User: Which surface of the target does this minibinder cover? The target is Cmr5, a CRISPR type III-B/RAMP module-associated protein from Vibrio.

Target sequence: MSEILLSHQRAMHCYDQLNITDKDTLENYETTVAGMPAFLRNNGLLHFIALLTQKSDHTAYKFCLDALEQWLTKQSWTDYRADEKKTLYQYLLEHETMTTQEHIAIENEVNELLVWLKSLLRAKKTMSAQQAQKTSTAGGKE

Starting binder sequence: SFDYYEFFLNESYSPAAAIILFLLYKLFKDDEEDESKSSSKSGKKGDEEQIEFLYDIFKDMANDIFGDEDDDEEDKEEVKRAFKEFFSAQ

Predicted complex (target, then binder):
Amino acid sequence: MSEILLSHQRAMHCYDQLNITDKDTLENYETTVAGMPAFLRNNGLLHFIALLTQKSDHTAYKFCLDALEQWLTKQSWTDYRADEKKTLYQYLLEHETMTTQEHIAIENEVNELLVWLKSLLRAKKTMSAQQAQKTSTAGGKE
Amino acid sequence: SFDYYEFFLNESYSPAAAIILFLLYKLFKDDEEDESKSSSKSGKKGDEEQIEFLYDIFKDMANDIFGDEDDDEEDKEEVKRAFKEFFSAQ
């Protein structure tokens, strides 16, 4: 299959996760996700997923973890499924049959999605900030 | 129903640019729907400023996603043309 088709699918998946209308929530999500690609790079997949899992009672972390789990569930090359029986963290820890190839593939997909999520959140925040500025200016606040 | 991704590809944009332009179109439409509840605005200078604003976001995304994109005036004008079509499609 074309790598362009897969890139498009990743991007659309991330866009579909962005059902955020509240400015404070959007800012919180953008701020929280912005550092995640670097965290993954510096600490590795297992440590990153452990962090997301540990903090999943916070909406920004749960948002990210859910997006990653839903994407991985769609992939035919992994047995991971987000069906409530096993978290992604438990899968990574306990899947003794996981090949090195599968681990690297999961890490690659997680990285690709984080970059899309980060970029989309920043774009949405920037658009929303311009709208707020135009409304404030139109109101004669200067 | 309208597939702006295929539209951008048919306009000879690179596949990478087409993905980003399509996402920006969708984000712009989402933001516009929220605005339409509280705003009535028209102005050609406003459109030109919005197009430049959208181009800045496009460059930022392109750098994040694909890296190392130089600022080519012809590429810039092609992307700006896509944004002008966003306004026309409304």
């Amino acid at each position: 299959m074309s790598e362009i088709l897969l890139s498009h699918q990743r991007a659309m998946h991330c866009y579909d996760q962005l059902n955020i209308t509240d400015k404070d929530t959007l800012e919180n999500y953008e701020t929280t996700v912005a550092g995640m690609p670097a965290f993954l790079r510096n600490n590795g997949l297992l440590h990153f997923i452990a962090l997301l899992t540990q903090k999943s009672d916070h909406t920004a972390y749960k948002f990210c973890l859910d997006a990653l789990e839903q994407w991985l569930t769609k992939q035919s090359w992994t047995d991971y499924r987000a069906d409530e029986k096993k978290t992604l963290y438990q899968y990574l820890l306990e899947h003794e049959t996981m090949t090195t190839q599968e681990h690297i593939a999961i890490e690659n997909e997680v990285n690709e999605l984080l970059v899309w999520l980060k970029s989309l959140l920043r774009a949405k925040k920037t658009m929303s900030a311009q709208q707020a500025q135009k409304t404030s200016t139109a109101g004669g606040k200067e | 129903s309208f597939d702006y991704y295929e539209f951008f590809l048919n306009e000879s944009y690179s596949p990478a640019a087409a993905i980003i332009l399509f996402l920006l179109y969708k984000l712009f439409k989402d933001d516009e729907e929220d605005e339409s509840k509280s705003s009535s605005k028209s102005g050609k200078k406003g459109d030109e400023e919005q197009i430049e604003f959208l181009y800045d976001i496009f460059k930022d995304m392109a750098n994040d996603i694909f890296g190392d994109e130089d600022d080519d005036e012809e590429d810039k004008e092609e992307v700006k043309r896509a944004f002008k079509e966003f306004f026309s499609a409304q």

Reply: It covers a helical face formed by two stretches of Cmr5, Ile4 to Tyr15 and Val115 to Gln131. Hydrophobic side chains such as Trp116, Leu120 and Met127 lie among polar ones such as His8, Ser119 and Arg122. The binder meets them mainly with its second and third helices. All structures and effects here are computed predictions, judged at the interface, rather than measurements.

User: What do Ile20→Met, Leu27→Val and Ile65→Leu do to the starting binder?

Reply: Together they are predicted to be harmful. In helix 2, Met20 gains contact with target Trp116 and Val27 adds target Lys124, but in helix 3, Leu65 loses target Ser119. The binder's Gln50 also loses its hydrogen bond to target Gln130. No single substitution can be blamed, and the start remains the running best.

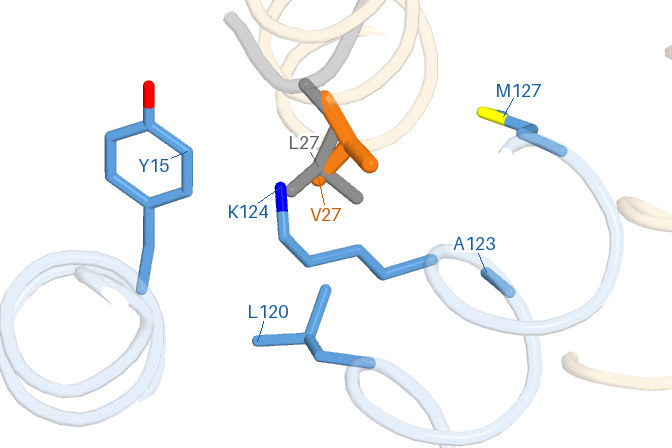
Leu27→Val near target Tyr15, Lys124 and Met127, with the old side chain gray, the new one orange and target residues blue. The close-ups each come from a single predicted structure, whose polar contacts are dashed; the text follows the consensus of the predictions, so the two can differ.

User: What about Asp60→Lys, Asp64→Glu and Ile65→Leu in helix 3?

Reply: This mutant is expected to hurt badly. Binder Asp60 forms a salt bridge with target Arg122, so lysine there might be repelled. The mutant has no reliable binding arrangement in which to check that idea.

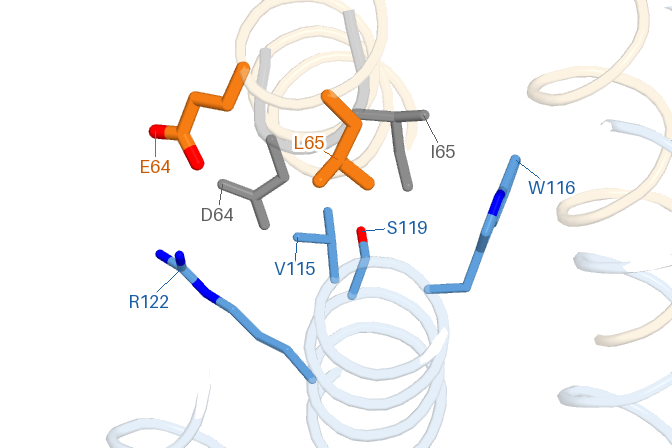
Ile65→Leu and Asp64→Glu, overlaid on the earlier pose, near target Val115, Trp116, Ser119 and Arg122.

User: And Ile19→Arg, Leu54→Phe and Asp60→Leu?

Reply: These are predicted to be very harmful, and the binder's placement becomes uncertain. Ile19, in helix 2, sits against target Ser7, His8 and Trp116, where a long, charged arginine may not fit. Leu60 also cannot form the salt bridge.

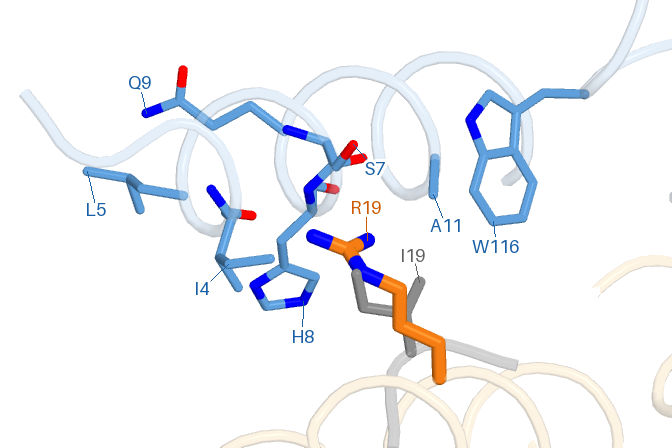
Ile19→Arg, overlaid on the earlier pose, near target Ser7, His8 and Trp116.

User: How does Phe28→Tyr fare?

Reply: It is predicted to be harmless. Either ring only grazes target Met127 from helix 2, so the added hydroxyl probably has little to do. The running best stands.

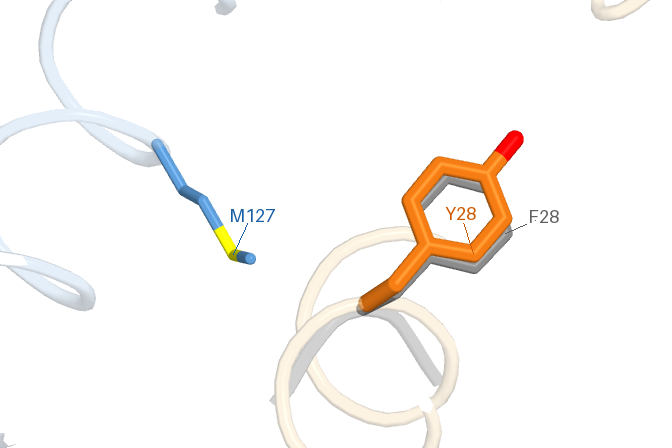
Phe28→Tyr beside target Met127.

User: And Glu35→Leu?

Reply: No real change is expected. This helix 2 position trades a hydrogen bond with target Gln131 for packing against it, while binder Asp64 gains a hydrogen bond to target Ser119. The substitution is not kept.

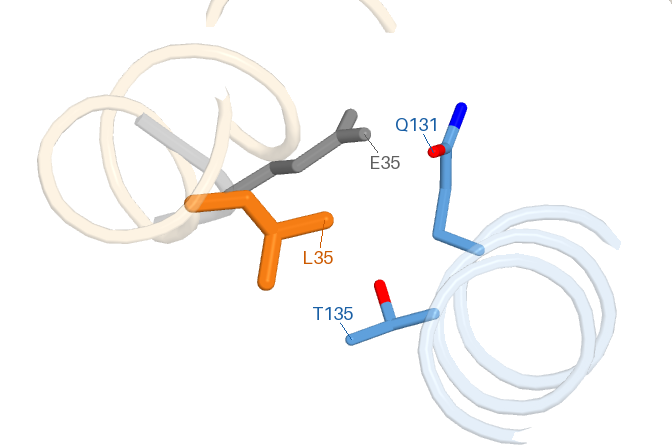
Glu35→Leu near target Gln131 and Thr135.

User: What does Ile19→Thr do?

Reply: It is expected to help. Threonine gives up isoleucine's contact with target Ser7, but still packs against His8 and Trp116 and adds a hydrogen bond to His8. A small side chain with both a hydroxyl and a methyl seems to suit this partly polar spot. Binder Ile20 also settles against Trp116, and Asp64 bonds to target Ser119. This mutant becomes the running best.

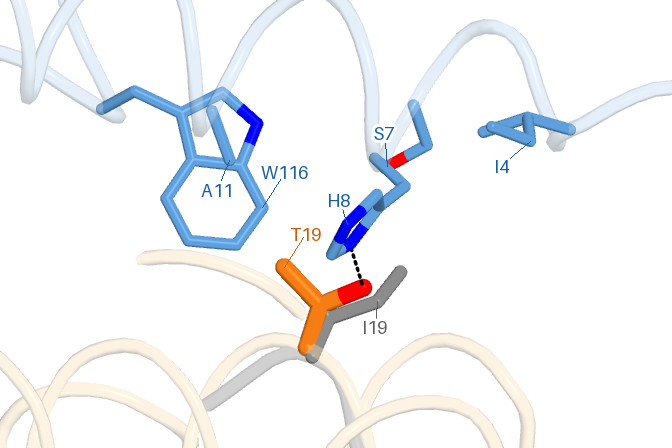
Ile19→Thr near target Ser7, His8 and Trp116.

User: With Thr19 in place, what about Tyr5→Leu, Leu24→Lys and Phe28→Asn?

Reply: They are expected to hurt severely, leaving no dependable model of the complex. Tyr5, in helix 1, rests on target His8. Leu24 and Phe28 only brush the target, but making both polar might weaken the binder's own hydrophobic packing.

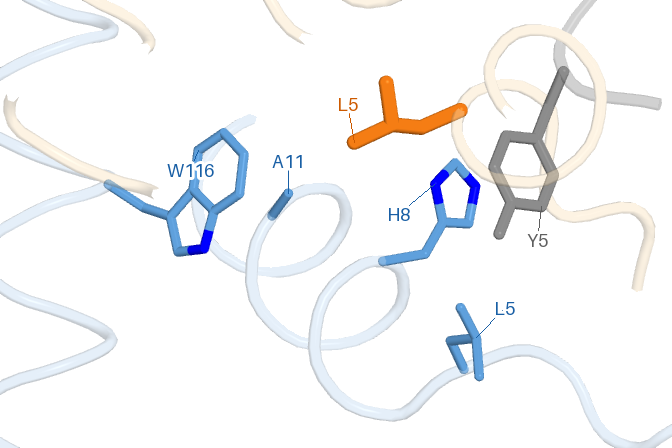
Tyr5→Leu, overlaid on the earlier pose, near target Leu5, His8, Ala11 and Trp116.

User: And Phe87→Met?

Reply: That is predicted to be harmless. Neither side chain makes a steady target contact from helix 4, and the running best is unchanged.

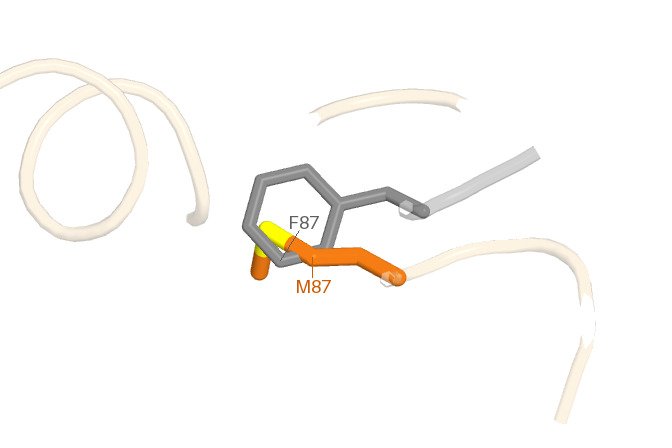
Phe87→Met, with no target residue close enough to draw.

User: What comes of Asp34→Phe, Asp60→Glu and Ile65→Asn?

Reply: The combination is predicted to be neutral. Binder position 34 stays clear of the target, while Glu60 keeps the salt bridge and adds packing against target Arg122. Asn65 hydrogen-bonds to target Ser119 and the backbone of Trp116. Binder Thr19, Ile20 and Met61 each lose some packing, which may cancel the gains. Nothing is carried forward.

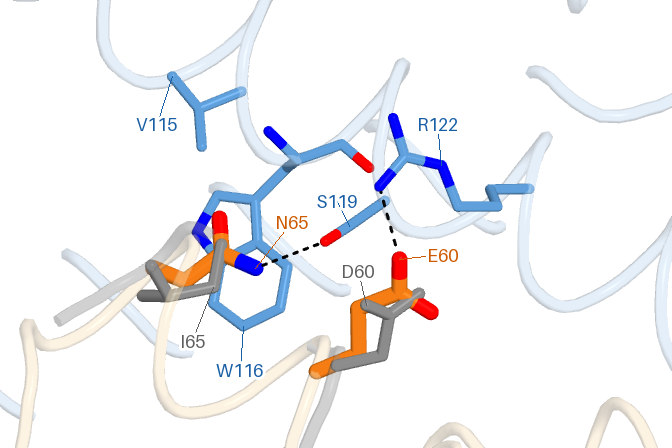
Ile65→Asn and Asp60→Glu near target Val115, Trp116, Ser119 and Arg122.

User: And Asp60→Glu alone?

Reply: It is predicted to be harmless and is not kept. Here the longer acid barely reaches target Arg122 and the salt bridge disappears, suggesting that this pairing is dispensable.

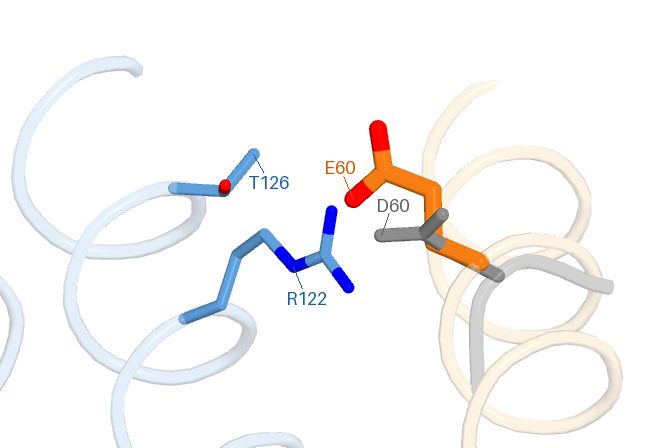
Asp60→Glu near target Arg122 and Thr126.

User: What about Tyr4→Ala?

Reply: It is expected to make little difference. This helix 1 position has no lasting target contact with or without its ring, so the running best stays.

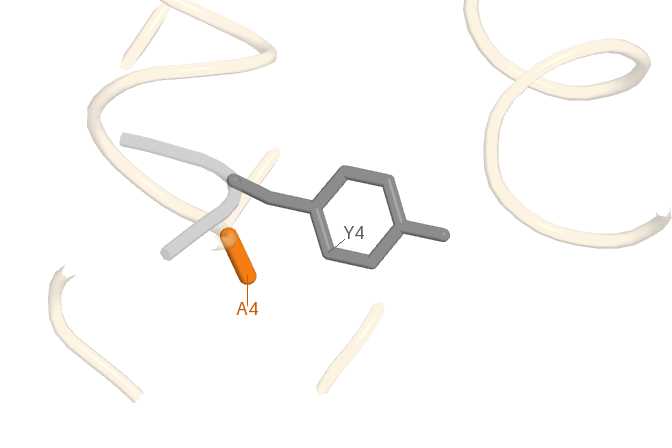
Tyr4→Ala, with no target residue in drawing range.

User: How do Lys26→Ala, Phe28→Met and Asp60→Thr turn out?

Reply: Together they are predicted to be harmless, and none is kept. Ala26, in helix 2, loses target Met12 but still touches Tyr15, and Met28 only skims target Met127. Thr60 replaces the salt bridge with packing against target Arg122. Neither charge appears essential.

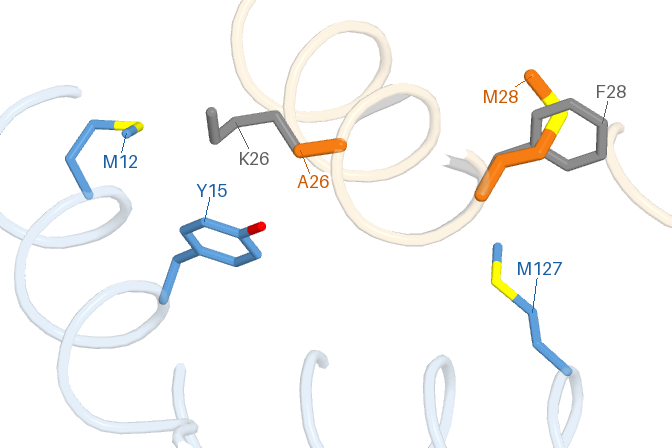
Lys26→Ala and Phe28→Met near target Met12, Tyr15 and Met127.

User: And Glu35→Ala, Asp60→Glu and Ile65→Asn?

Reply: The predicted effect is neutral, so the running best holds. Ala35 lets go of target Gln131. Glu60 pairs with target Arg122, and Asn65 again bonds to target Ser119 and the Trp116 backbone, with the same packing losses nearby as before.

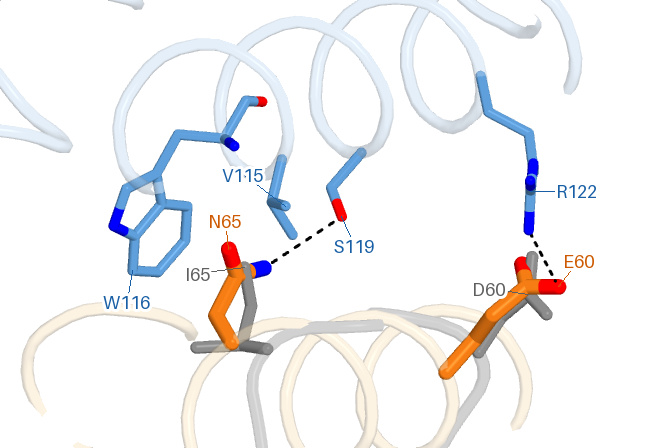
Ile65→Asn and Asp60→Glu beside target Val115, Trp116, Ser119 and Arg122.

User: What about Thr19→Ser, Asp60→Trp and Ile65→Phe?

Reply: This set is expected to hurt. Ser19 keeps the hydrogen bond to target His8 but, lacking the methyl, no longer packs against it. Trp60 spreads over target Arg122, Ala123 and Thr126, while Phe65 keeps isoleucine's partners. Binder Met61 loses target Leu120 and Ala123, perhaps displaced by the new rings, though the cause is not isolated.

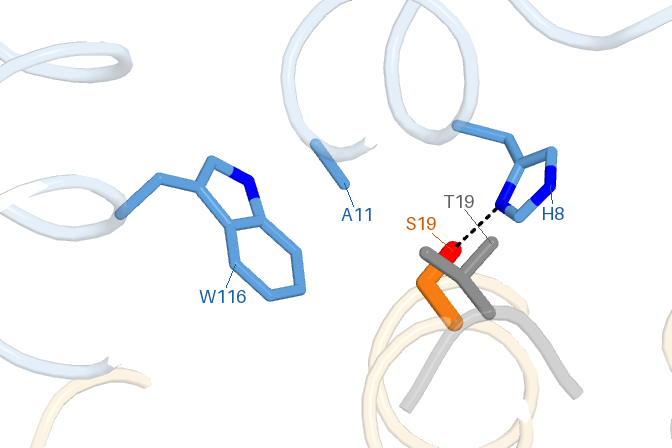
Thr19→Ser near target His8, Ala11 and Trp116.

User: And Tyr5→Trp, Glu6→Asp and Leu27→Tyr?

Reply: They are predicted to be strongly harmful, with no trustworthy placement on the target. Binder Glu6 has no steady contact, but Tyr5 rests on target His8, and Leu27 fits among target Tyr15, Lys124 and Met127. Extra bulk at either site could cause crowding.

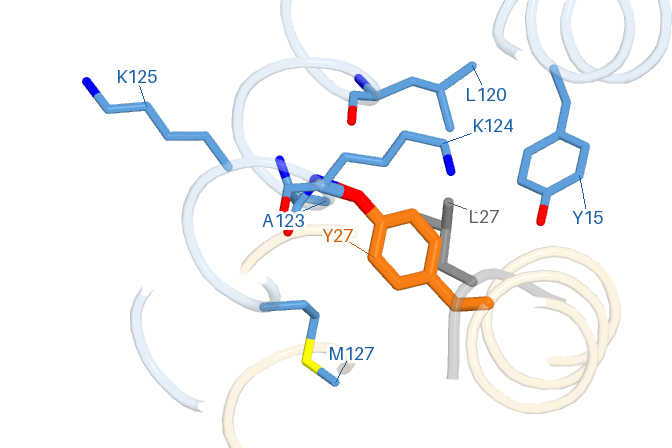
Leu27→Tyr near target Tyr15, Leu120, Ala123, Lys124 and Met127.

User: How about Tyr5→Phe, Phe22→Val and Leu27→Met?

Reply: This mutant is predicted to be harmless. Phe5 keeps target His8 and adds Ile4, while Val22, in helix 2, retains target His8 and Met12. Flexible Met27 extends to target Leu120 and Ala123. The extra contacts bring no net gain, and the running best stays.

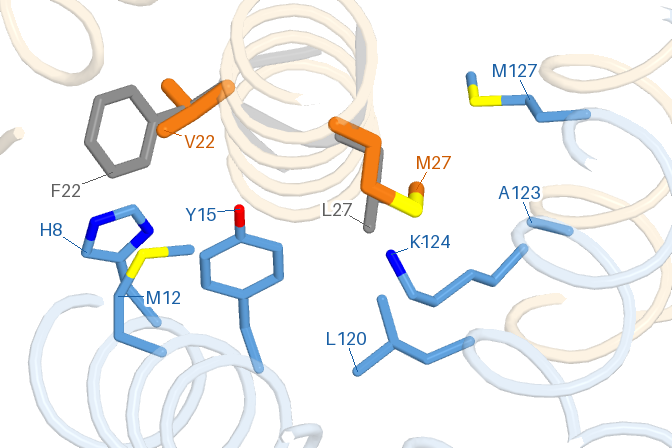
Leu27→Met and Phe22→Val near target His8, Met12, Tyr15, Leu120 and Met127.

User: And Lys26→Val?

Reply: It is expected to hurt greatly, and no convincing complex emerges. Lysine lies against target Met12 and Tyr15, yet alanine is tolerated in an earlier mutant, so lost charge or length is an unlikely explanation. Valine branches close to the backbone and may strain the helix or fit poorly here.

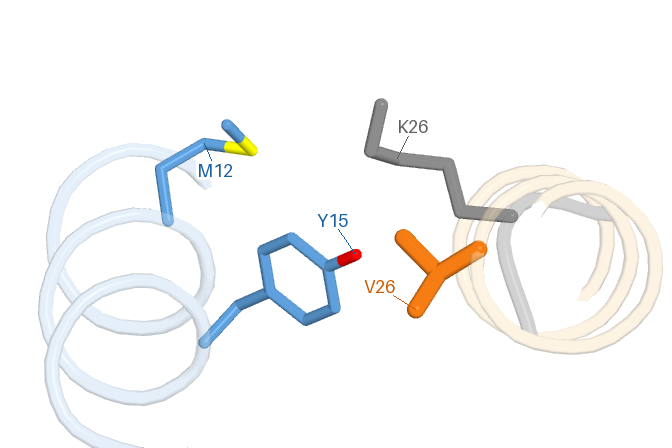
Lys26→Val near target Met12 and Tyr15.

User: What do Asp31→Ile, Asp60→Glu and Ile65→Asn do?

Reply: Together they are predicted to be helpful. In helix 2 of the running best, Asp31 hardly meets the target, whereas Ile31 packs against target Met127 and Gln131. Glu60 pairs with target Arg122, and Asn65 makes its two hydrogen bonds while retaining target Val115. Those two substitutions bring no gain in earlier mutants, which points to hydrophobic contact from Ile31, although it is never tested alone. All three enter the running best.

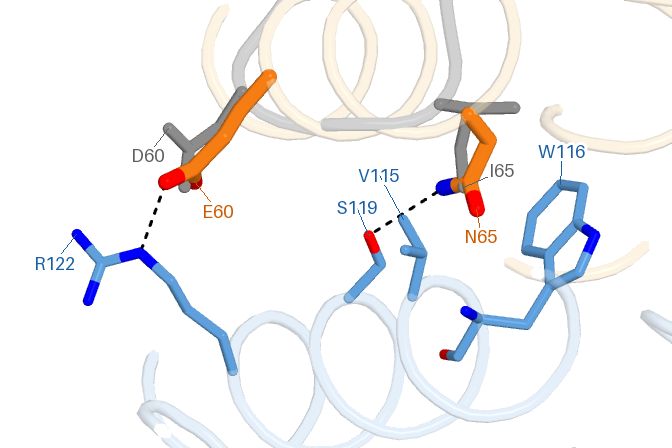
Ile65→Asn and Asp60→Glu with target Val115, Trp116, Ser119 and Arg122.

User: And Asp30→Pro?

Reply: It is predicted to be harmful. Proline removes the hydrogen bond to target Tyr15 and may also distort helix 2. Binder Gln50 regains its bond to target Gln130, but that apparently does not compensate, and Asp30 stays.

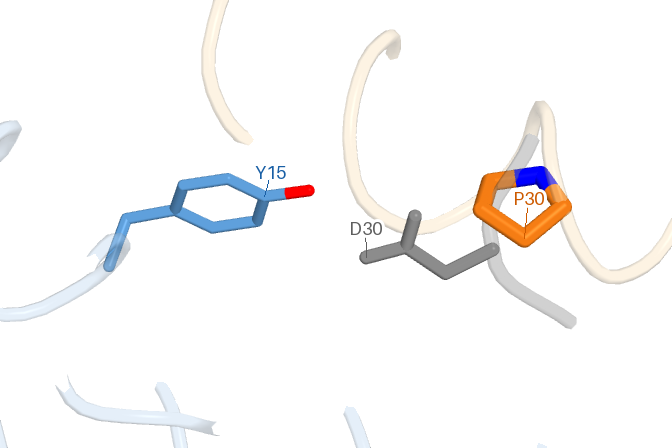
Asp30→Pro beside target Tyr15.

User: Which design is best overall?

Reply: It is the one carrying Ile19→Thr, Asp31→Ile, Asp60→Glu and Ile65→Asn. It is predicted to be far better than the start, with a confidently modelled interface.

Final binder sequence: SFDYYEFFLNESYSPAAATILFLLYKLFKDIEEDESKSSSKSGKKGDEEQIEFLYDIFKEMANDNFGDEDDDEEDKEEVKRAFKEFFSAQ

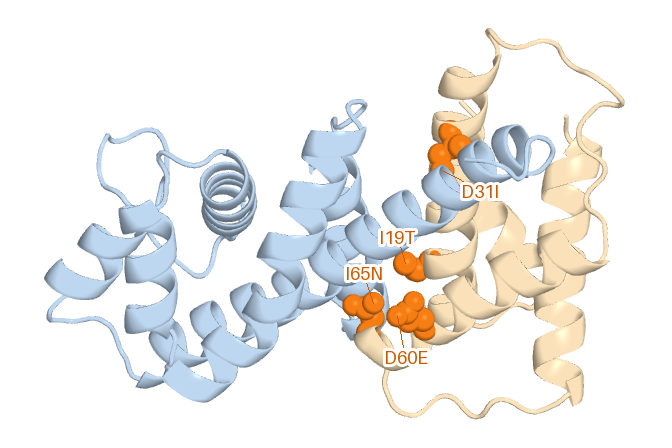
The final complex, with the target pale blue, the binder pale orange and side chains that differ from the start as orange spheres.

User: What does this target want from a binder?

Reply: The predictions favor a hydrophobic center, with binder Leu23, Leu27, Phe53, Ile57 and Met61 covering target Tyr15, Trp116, Leu120, Ala123 and Met127. Nonpolar Ile31 appears to extend that patch. Around it, they favor compact polar side chains: Thr19 for target His8 and Asp30 for target Tyr15. Asn65 suits target Ser119 and the Trp116 backbone, and Glu60 suits target Arg122, though neither shows a benefit of its own. Binder positions 4, 35 and 87 tolerate the changes tried.

The clearest things to avoid are valine at binder position 26 and proline at 30. Evidence from combined substitutions also cautions against arginine at 19, lysine at 60, polar residues at 24 and 28 together, and added bulk at 5, 27, 60 or 65.